# Nanobody changes at the interface with a cytokinin riboside 5'-monophosphate phosphoribohydrolase

The target was cytokinin riboside 5'-monophosphate phosphoribohydrolase from Alphaproteobacteria.

Target sequence: MDIKSLTIYCSSSNILDKKYYKLAREIGVFLSNQRITIIYGGGKVGLMGEISRSAIETGGKVIGVIPEFLNSKEIINYEISETIIVKDMSERKKKMYQLGDAFLILPGGSGTIEEATEIISWKLLNIHRKNIIIFNYCNFWDSLIKMYDEVKDENFANKNLQNICMNVETLKQFKILFQNEQN

Starting nanobody (numbered sequentially, not by an antibody scheme): QVQLVESGGGLAQAGGSLRLSCAASGRTIELYTMAWFRQPPGKEREFVAAGSGSGGRTYYADSVKGRFTISRDNAKNTVYLQMNSLKPEDTAVYYCAARNGVPTDRPKYYDYWGQGTQVTVSS

Predicted starting complex, target first:
Amino acid sequence: MDIKSLTIYCSSSNILDKKYYKLAREIGVFLSNQRITIIYGGGKVGLMGEISRSAIETGGKVIGVIPEFLNSKEIINYEISETIIVKDMSERKKKMYQLGDAFLILPGGSGTIEEATEIISWKLLNIHRKNIIIFNYCNFWDSLIKMYDEVKDENFANKNLQNICMNVETLKQFKILFQNEQN
Amino acid sequence: QVQLVESGGGLAQAGGSLRLSCAASGRTIELYTMAWFRQPPGKEREFVAAGSGSGGRTYYADSVKGRFTISRDNAKNTVYLQMNSLKPEDTAVYYCAARNGVPTDRPKYYDYWGQGTQVTVSS
């Protein structure tokens, strides 16, 4: 896929297995080398912090979007290219959606799940046609994928995640998404 | 946008072997879970084998476990089903299928299908 910006939804936790931080670092480096602008939640900790730092250290561009009530020294990453302050969480989600040409869902908690299900719902409603990448690293998102399969099985929807999202499990597969395909 | 074409079917004796091929075009199979299903005469389509795009997960139906092996060659964009110790009950039309997701034995979750190749095992 040929994009200029990628919005990333991911965890802010600092207590994850080391493998998640390694993945985050590698993604930040890769996207910066591709000259893809990273759009994210603007925080300095967790996977958010790891991606933003590795991208900046590689000479990439990073834009953070933070609501006014989280506008503090403890939260904001001042080392990134730009921070956009918005009124509230609703405007943060809208701005992150608008700035990204595509979306990446890394492992994360309830906030990441909320963000993911919102942009999936918007795509199902034809509000956008942007690519959505689910990074199912170490099978982390298996249960989410299976839940959407059950939703389709029981006729609560006519599509599941693989109809509207791109699923990858490894960094190698993620990198393939940015390569030009031969016919 | 993935097109799948099966080949390698035919007639085999019981106890014999066949290797089915599924040539893919349009997209690399490396991003896809690839699966084999079969439809015996007069029966519903049933699961045979599946392998994830990462290579980390493979699954087999109990009836073929130990006898059949799914494999892939990403350079040729081709998936294989090696069928050993064939039995008359393996007689079916074999279909290759693809999905971008977790391997499953449910045919309705596969988005791309080949036209099928006939395998006939005589006693």
């Amino acid at each position: 896929m040929d994009i200029k910006s990628l919005t990333i939804y991911c965890s802010s936790s600092n207590i994850l297995d080391k493998k998640y931080y390694k993945l985050a670092r590698e993604i930040g480096v890769f996207l910066s080398n591709q000259r893809i602008t990273i759009i994210y939640g603007g925080g300095k900790v967790g996977l958010m912090g790891e991606i933003s730092r590795s991208a900046i250290e590689t000479g990439g561009k990073v834009i953070g979007v933070i609501p006014e009530f989280l506008n503090s020294k403890e939260i904001i990453n001042y080392e990134i290219s730009e921070t956009i302050i918005v009124k509230d969480m609703s405007e943060r989600k809208k701005k992150m959606y608008q700035l990204g040409d595509a979306f990446l869902i890394l492992p994360g908690g309830s906030g990441t799940i909320e963000e993911a299900t919102e942009i999936i719902s918007w795509k199902l409603l034809n509000i956008h046609r942007k690519n959505i990448i689910i990074f199912n690293y170490c099978n982390f998102w298996d249960s989410l994928i299976k839940m959407y399969d059950e939703v389709k099985d029981e006729n609560f929807a006519n599509k599941n995640l693989q109809n509207i999202c791109m699923n990858v499990e490894t960094l190698k597969q993620f990198k393939i998404l940015f390569q030009n395909e031969q016919n | 946008q993935v097109q799948l074409v099966e080949s390698g079917g035919g007639l085999a004796q019981a106890g014999g072997s066949l290797r089915l091929s599924c040539a893919a075009s349009g997209r690399t199979i490396e991003l896809y879970t690839m699966a084999w299903f079969r439809q015996p005469p007069g029966k519903e389509r049933e699961f045979v084998a599946a392998g994830s795009g990462s290579g980390g997960r493979t699954y087999y139906a109990d009836s073929v476990k130990g006898r059949f092996t799914i494999s892939r060659d990403n350079a040729k964009n081709t998936v294989y089903l090696q069928m050993n110790s064939l039995k008359p009950e393996d007689t079916a039309v074999y279909y290759c299928a693809a999905r971008n997701g977790v391997p499953t034995d449910r045919p309705k979750y596969y988005d791309y299908w080949g036209q099928g190749t006939q395998v006939t095992v005589s006693s």

All structures and effects on binding described here were computed, not measured.

## CDR1 and CDR2 contacts

Leu31Tyr, in the binder's CDR1, decreased predicted affinity relative to the starting design. Tyrosine lay against the same helical target residues as leucine (Gln173, Ile176 and Leu177), but binder Arg99 lost its hold on target Gln162. The larger ring may have shifted the binder without reaching any new partner.

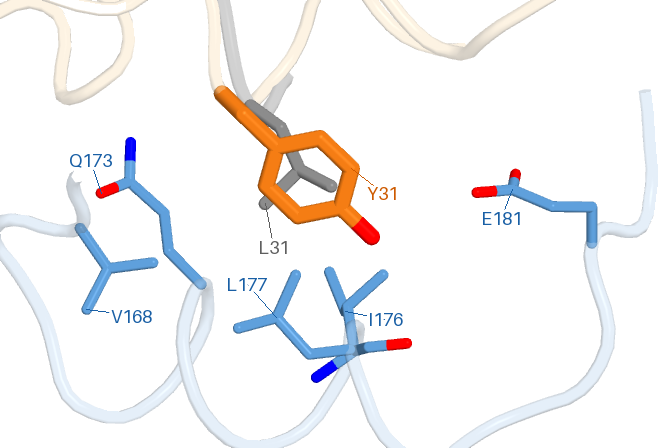
Leu31Tyr beside target Gln173, Ile176 and Leu177, with the old side chain gray, the new one orange and target residues blue. Only one of the repeated predictions is pictured each time, with dashes for its possible hydrogen bonds; the description keeps to bonds found in a majority of the models.

The double mutant Thr28Asn (CDR1) and Gly53His (CDR2) scored far below the starting design. The original residues had only grazed target Ile176 and Gln173, respectively. No reliable binding arrangement emerged for the mutant, so neither change could be singled out.

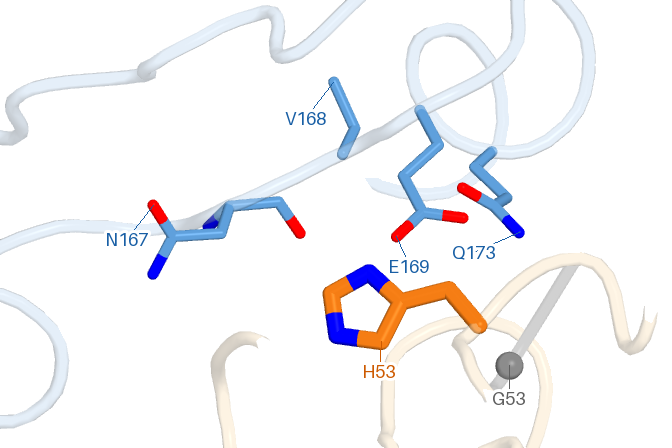
Gly53His with target Asn167, Val168, Glu169 and Gln173.

Glu30Asp, in CDR1, was expected to reduce affinity. Aspartate kept the backbone hydrogen bond to target Gln173 and the contact with Ile176, but lost the salt bridge to Lys172. The charge was the same, so the shorter side chain probably failed to reach the lysine.

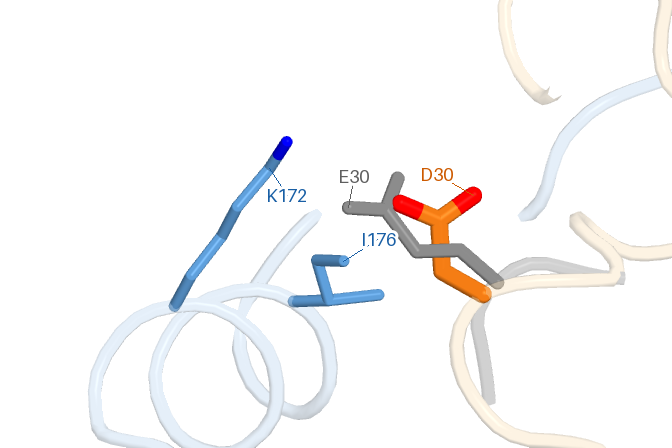
Glu30Asp with target Lys172 and Ile176.

Predicted affinity decreased with Arg57Lys in CDR2. Arginine had hydrogen-bonded to target Asn139 and formed salt bridges with both Asp142 and Glu169. Lysine retained Asn139 and Asp142 but not Glu169, suggesting that the broad guanidinium group was better at spanning this acidic patch.

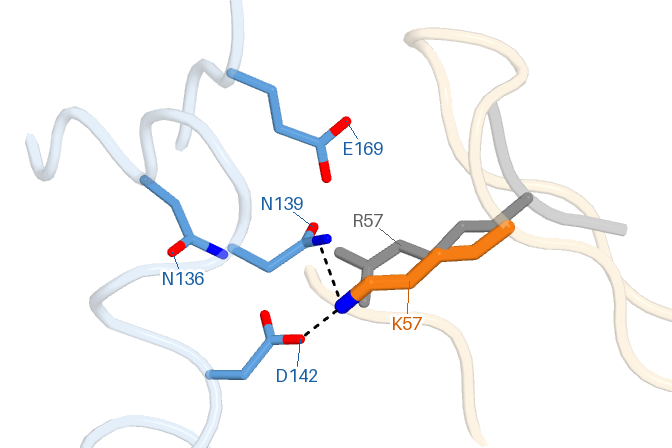
Arg57Lys with target Asn139, Asp142 and Glu169.

## CDR3 against the Asp149 helix

Tyr109Trp, in CDR3, scored level with the starting design, which was still the running best. Tyrosine had rested on target Asp149 and hydrogen-bonded to its backbone. Tryptophan gave up that bond but also spread onto Lys152, Asp153 and Asn160, and these effects may have cancelled.

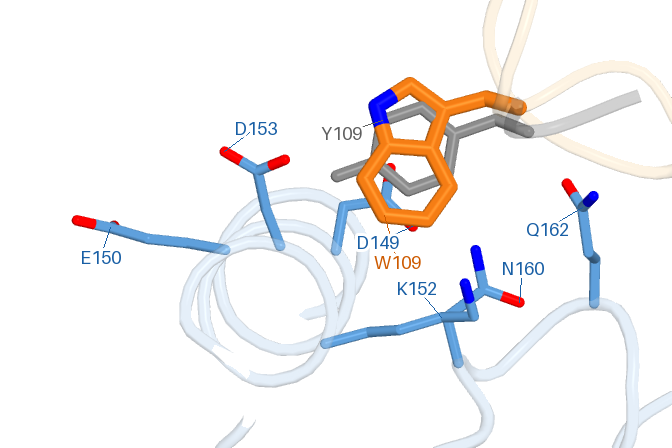
Tyr109Trp with target Asp149, Lys152, Asp153 and Asn160.

Tyr109Leu increased predicted affinity and became the running best. Leucine also lacked the hydrogen bond to target Asp149, but sat against Asp149 and Lys152. Nearby, binder Arg106 gained a salt bridge to target Glu150, and binder Lys108 a hydrogen bond to the backbone of target Asp153. The smaller side chain may have let this basic loop settle against the acidic helix.

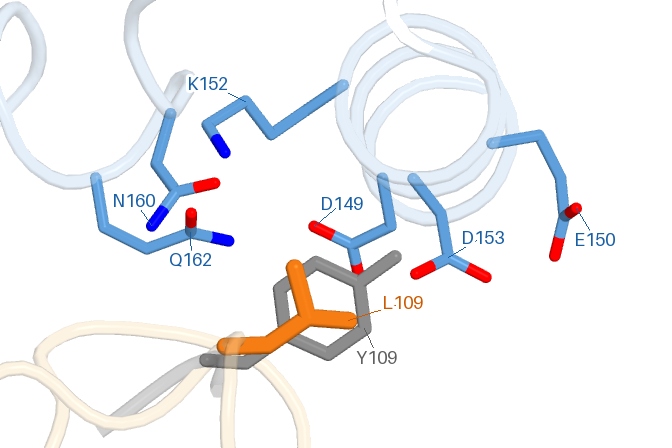
Tyr109Leu with target Asp149, Glu150, Lys152 and Asp153.

## Contacts across the three CDRs

Ser54Pro, in CDR2, was expected to reduce affinity sharply. Serine had hydrogen-bonded to target Glu169, whereas proline lay against Ile176 and bonded through its backbone to Thr170 and Gln173. Binder Glu30 also lost its bonds to target Lys172 and Gln173. Proline lacks a hydroxyl and restricts the backbone, which probably displaced the neighboring CDR1 as well.

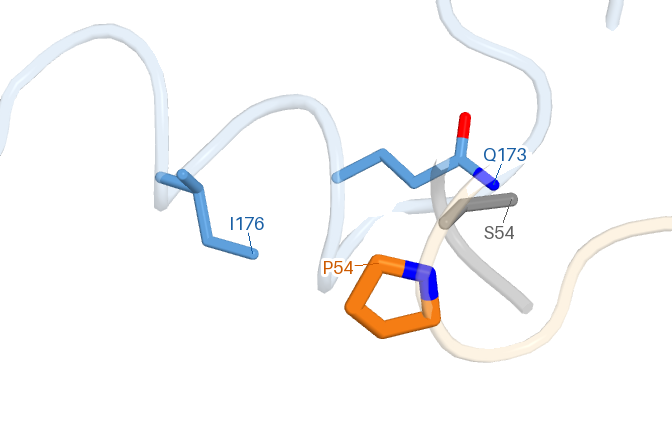
Ser54Pro with target Gln173 and Ile176, the old binder laid onto the new pose.

Together, Thr28Tyr and Arg57His scored below the running best. Tyr28 made fuller contact with target Ile176 and reached Gln182. His57 kept the hydrogen bond to target Asn139 but lost the salt bridges to Asp142 and Glu169. That loss, natural for a short and mostly neutral side chain, was a plausible cause, although neither change was tested alone.

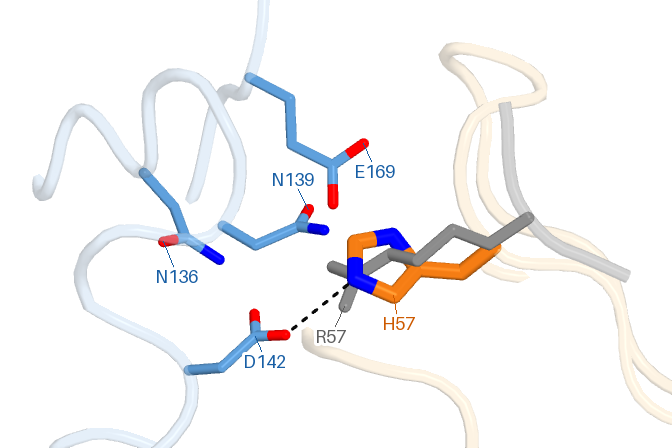
Arg57His with target Asn139, Asp142 and Glu169.

Predicted affinity increased with Gly56Asp (CDR2) and Val102Ile (CDR3), and both were carried forward. Position 56 had no lasting contact with the target before or after. Valine had touched target Ile145, and the longer isoleucine also reached Lys146, while binder Arg99 lost its hydrogen bond to target Gln162. Added nonpolar contact could explain the gain, but the effects of the two changes were not separated.

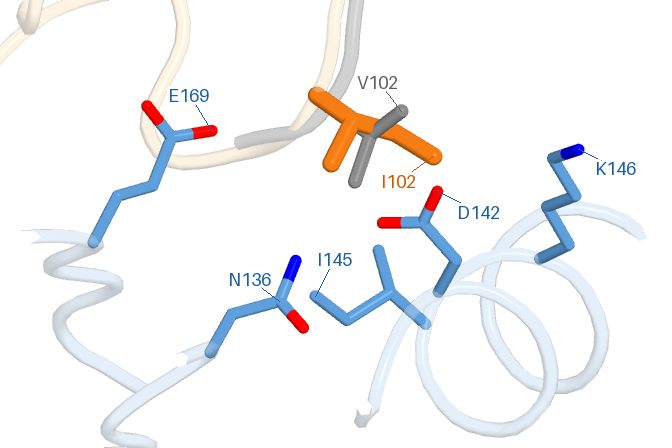
Val102Ile with target Asp142, Ile145 and Lys146.

Asp111Glu, in CDR3, left predicted affinity essentially unchanged and was not kept. Both acids lay against target Gln162, so the extra length found no new partner. Binder Arg99 came close to the like-charged target Lys152, with no evident net cost.

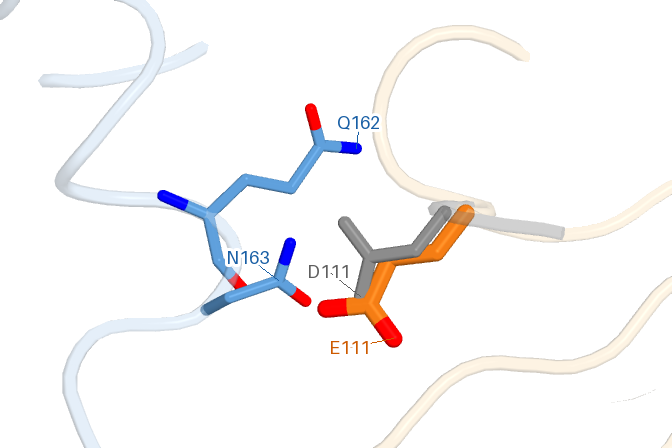
Asp111Glu with target Gln162 and Asn163.

Ser54Asn scored about the same as the running best, and serine was retained. Asparagine preserved the hydrogen bond and packing with target Glu169 and added a backbone hydrogen bond to it. Either small polar residue appeared able to serve this acid.

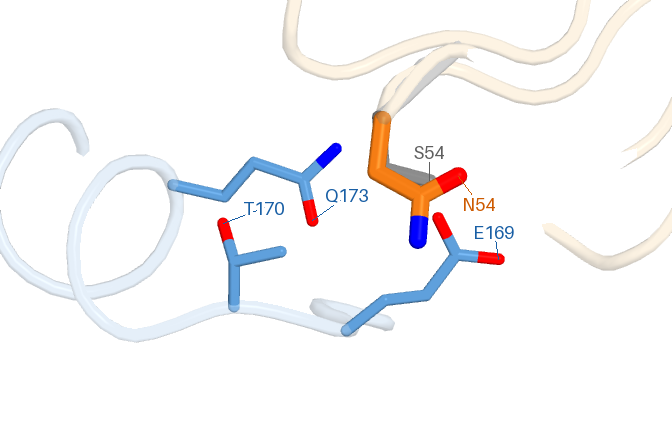
Ser54Asn with target Glu169, Thr170 and Gln173.

Combining Glu30Ser with the reversion Leu109Tyr caused a large decrease in predicted affinity. Ser30 kept the backbone bond to target Gln173 but lost the Lys172 salt bridge and the packing on Lys172 and Ile176. Tyr109 regained its bond to the backbone of target Asp149, while the salt bridge from binder Arg106 to target Glu150 disappeared. Earlier mutants had favored glutamate at 30 and leucine at 109, so both changes probably contributed.

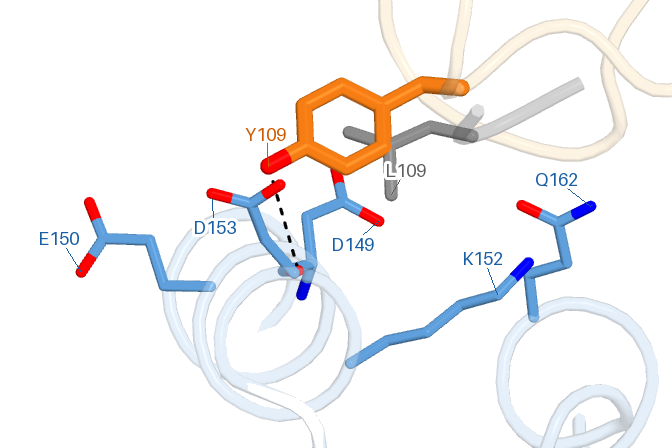
Leu109Tyr with target Asp149, Glu150, Lys152 and Asp153.

## CDR2 and the acidic patch

The CDR2 pair Ser52Arg and Ser54Thr was expected to reduce affinity. Ser52 had scarcely met target Glu169, but Arg52 bonded to Asn139, Asp142 and Glu169, and binder Arg57 lost those same partners. Thr54 lacked serine's hydrogen bond to Glu169. The new arginine thus seemed to replace existing interactions, though the decrease could not be assigned to either change.

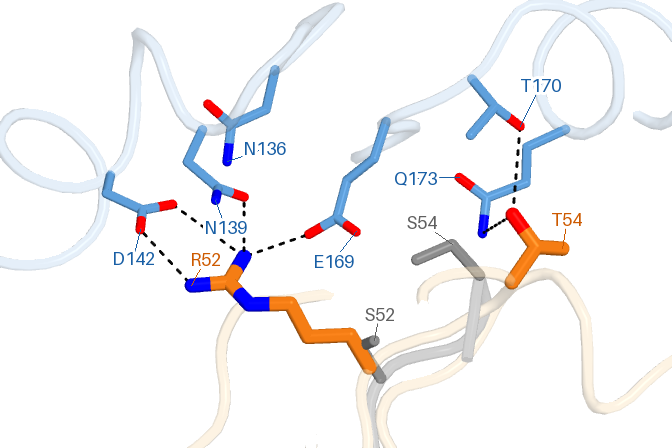
Ser52Arg and Ser54Thr with target Asn139, Asp142, Glu169 and Gln173.

Arg57Ser scored below the running best. Short and uncharged, serine made no persistent contact, leaving behind arginine's bonds to target Asn139, Asp142 and Glu169. New hydrogen bonds from binder Ser54 and Asp111 evidently did not compensate.

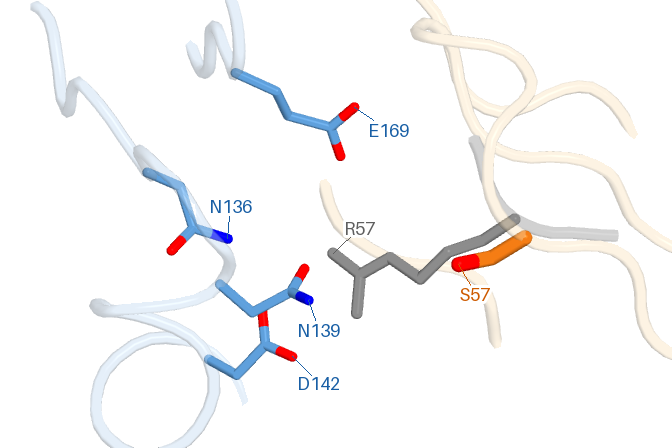
Arg57Ser with target Asn139, Asp142 and Glu169.

## Around the Met166–Val168 strand

Gly101Ser, in CDR3, was expected to enhance affinity and joined the running best. Glycine had only brushed target Asn167, whereas serine rested against Gln162. Binder Arg99 recovered its hydrogen bond to Gln162, and binder Asp111 bonded to target Asn160 and Asn163. Replacing the flexible glycine may have steadied the loop in a shape suited to these amide side chains.

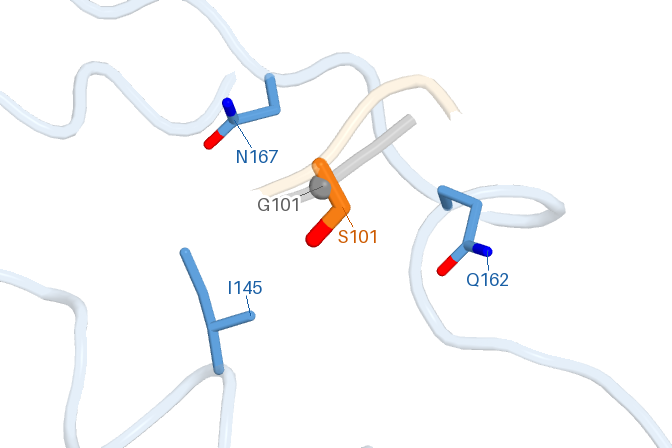
Gly101Ser with target Ile145, Gln162 and Asn167.

Predicted affinity decreased steeply with Leu31Arg. Arginine still touched target Gln173 and Leu177 but exchanged Ile176 for Met166, and binder Asp111 lost its bond to target Asn160. This largely nonpolar patch offered no salt bridge to offset the likely cost of burying a charge.

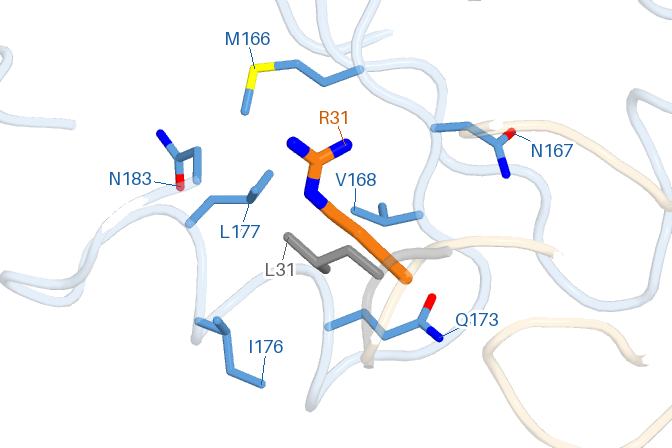
Leu31Arg with target Met166, Gln173, Ile176 and Leu177.

Gly53Asn scored below the running best. Where glycine had made only marginal contact with target Gln173, asparagine hydrogen-bonded to it and lay against Glu169. Binder Asp56, however, came close to the like-charged Glu169. That repulsion, or strain from replacing glycine in a tight loop, may have outweighed the new bonds.

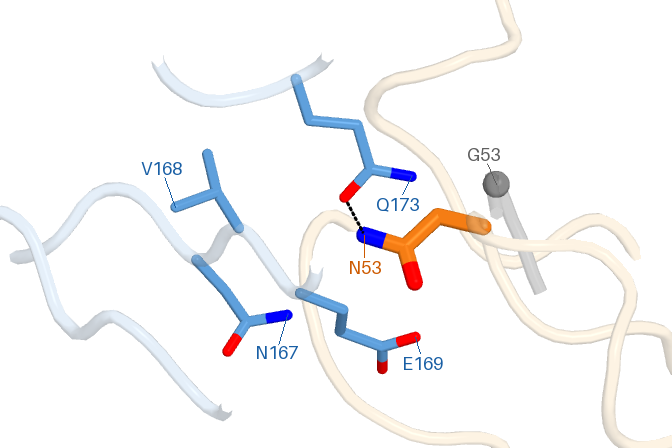
Gly53Asn with target Glu169 and Gln173.

Gly53Arg brought a large decrease in predicted affinity. Unlike glycine, arginine hydrogen-bonded to target Asn167 and formed a salt bridge with Glu169, so the contacts did not explain the result. Together with the asparagine and histidine mutants, it suggested that position 53 needed glycine's small size or backbone freedom.

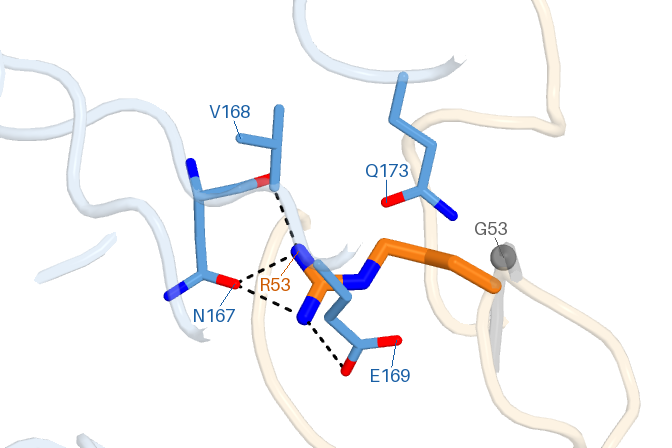
Gly53Arg with target Asn167, Val168, Glu169 and Gln173.

## The resulting interface

The best design overall carried Gly56Asp, Gly101Ser, Val102Ile and Tyr109Leu. It scored far above the starting design, and its interface was predicted with confidence.

Final sequence: QVQLVESGGGLAQAGGSLRLSCAASGRTIELYTMAWFRQPPGKEREFVAAGSGSGDRTYYADSVKGRFTISRDNAKNTVYLQMNSLKPEDTAVYYCAARNSIPTDRPKLYDYWGQGTQVTVSS

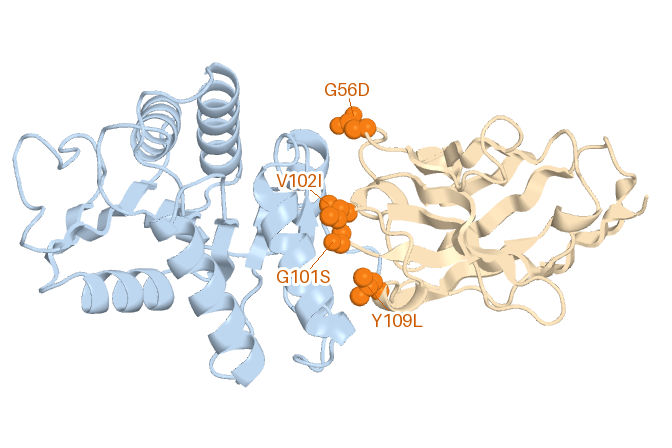
The whole final complex, with the target pale blue, the binder pale orange and side chains that differ from the start shown as orange spheres.

In CDR1, the predictions favored glutamate at 30, long enough to reach target Lys172, and leucine at 31 against target Gln173, Ile176 and Leu177. In CDR2, they favored glycine at 53, serine or asparagine at 54 to bond with target Glu169, and arginine at 57 to span target Asn139, Asp142 and Glu169.

In CDR3, they favored basic residues facing the acidic helix, with binder Arg99 on target Asp149, binder Arg106 on target Glu150 and Asp153, and binder Lys108 on target Asp153. These three were never varied, nor was binder Asn100, which bonded to the backbone of target Asn167. Leucine was preferred to aromatic residues at 109, serine suited 101 beside target Gln162, and either acid served at 111. Isoleucine at 102, against target Ile145 and Lys146, was supported only jointly with binder Asp56.

The predictions argued against shortening binder residues 30 or 57, placing a bulky or charged residue at 31, adding a side chain at 53, and putting proline at 54. Extra contacts alone did not ensure higher predicted affinity, particularly when they displaced existing ones.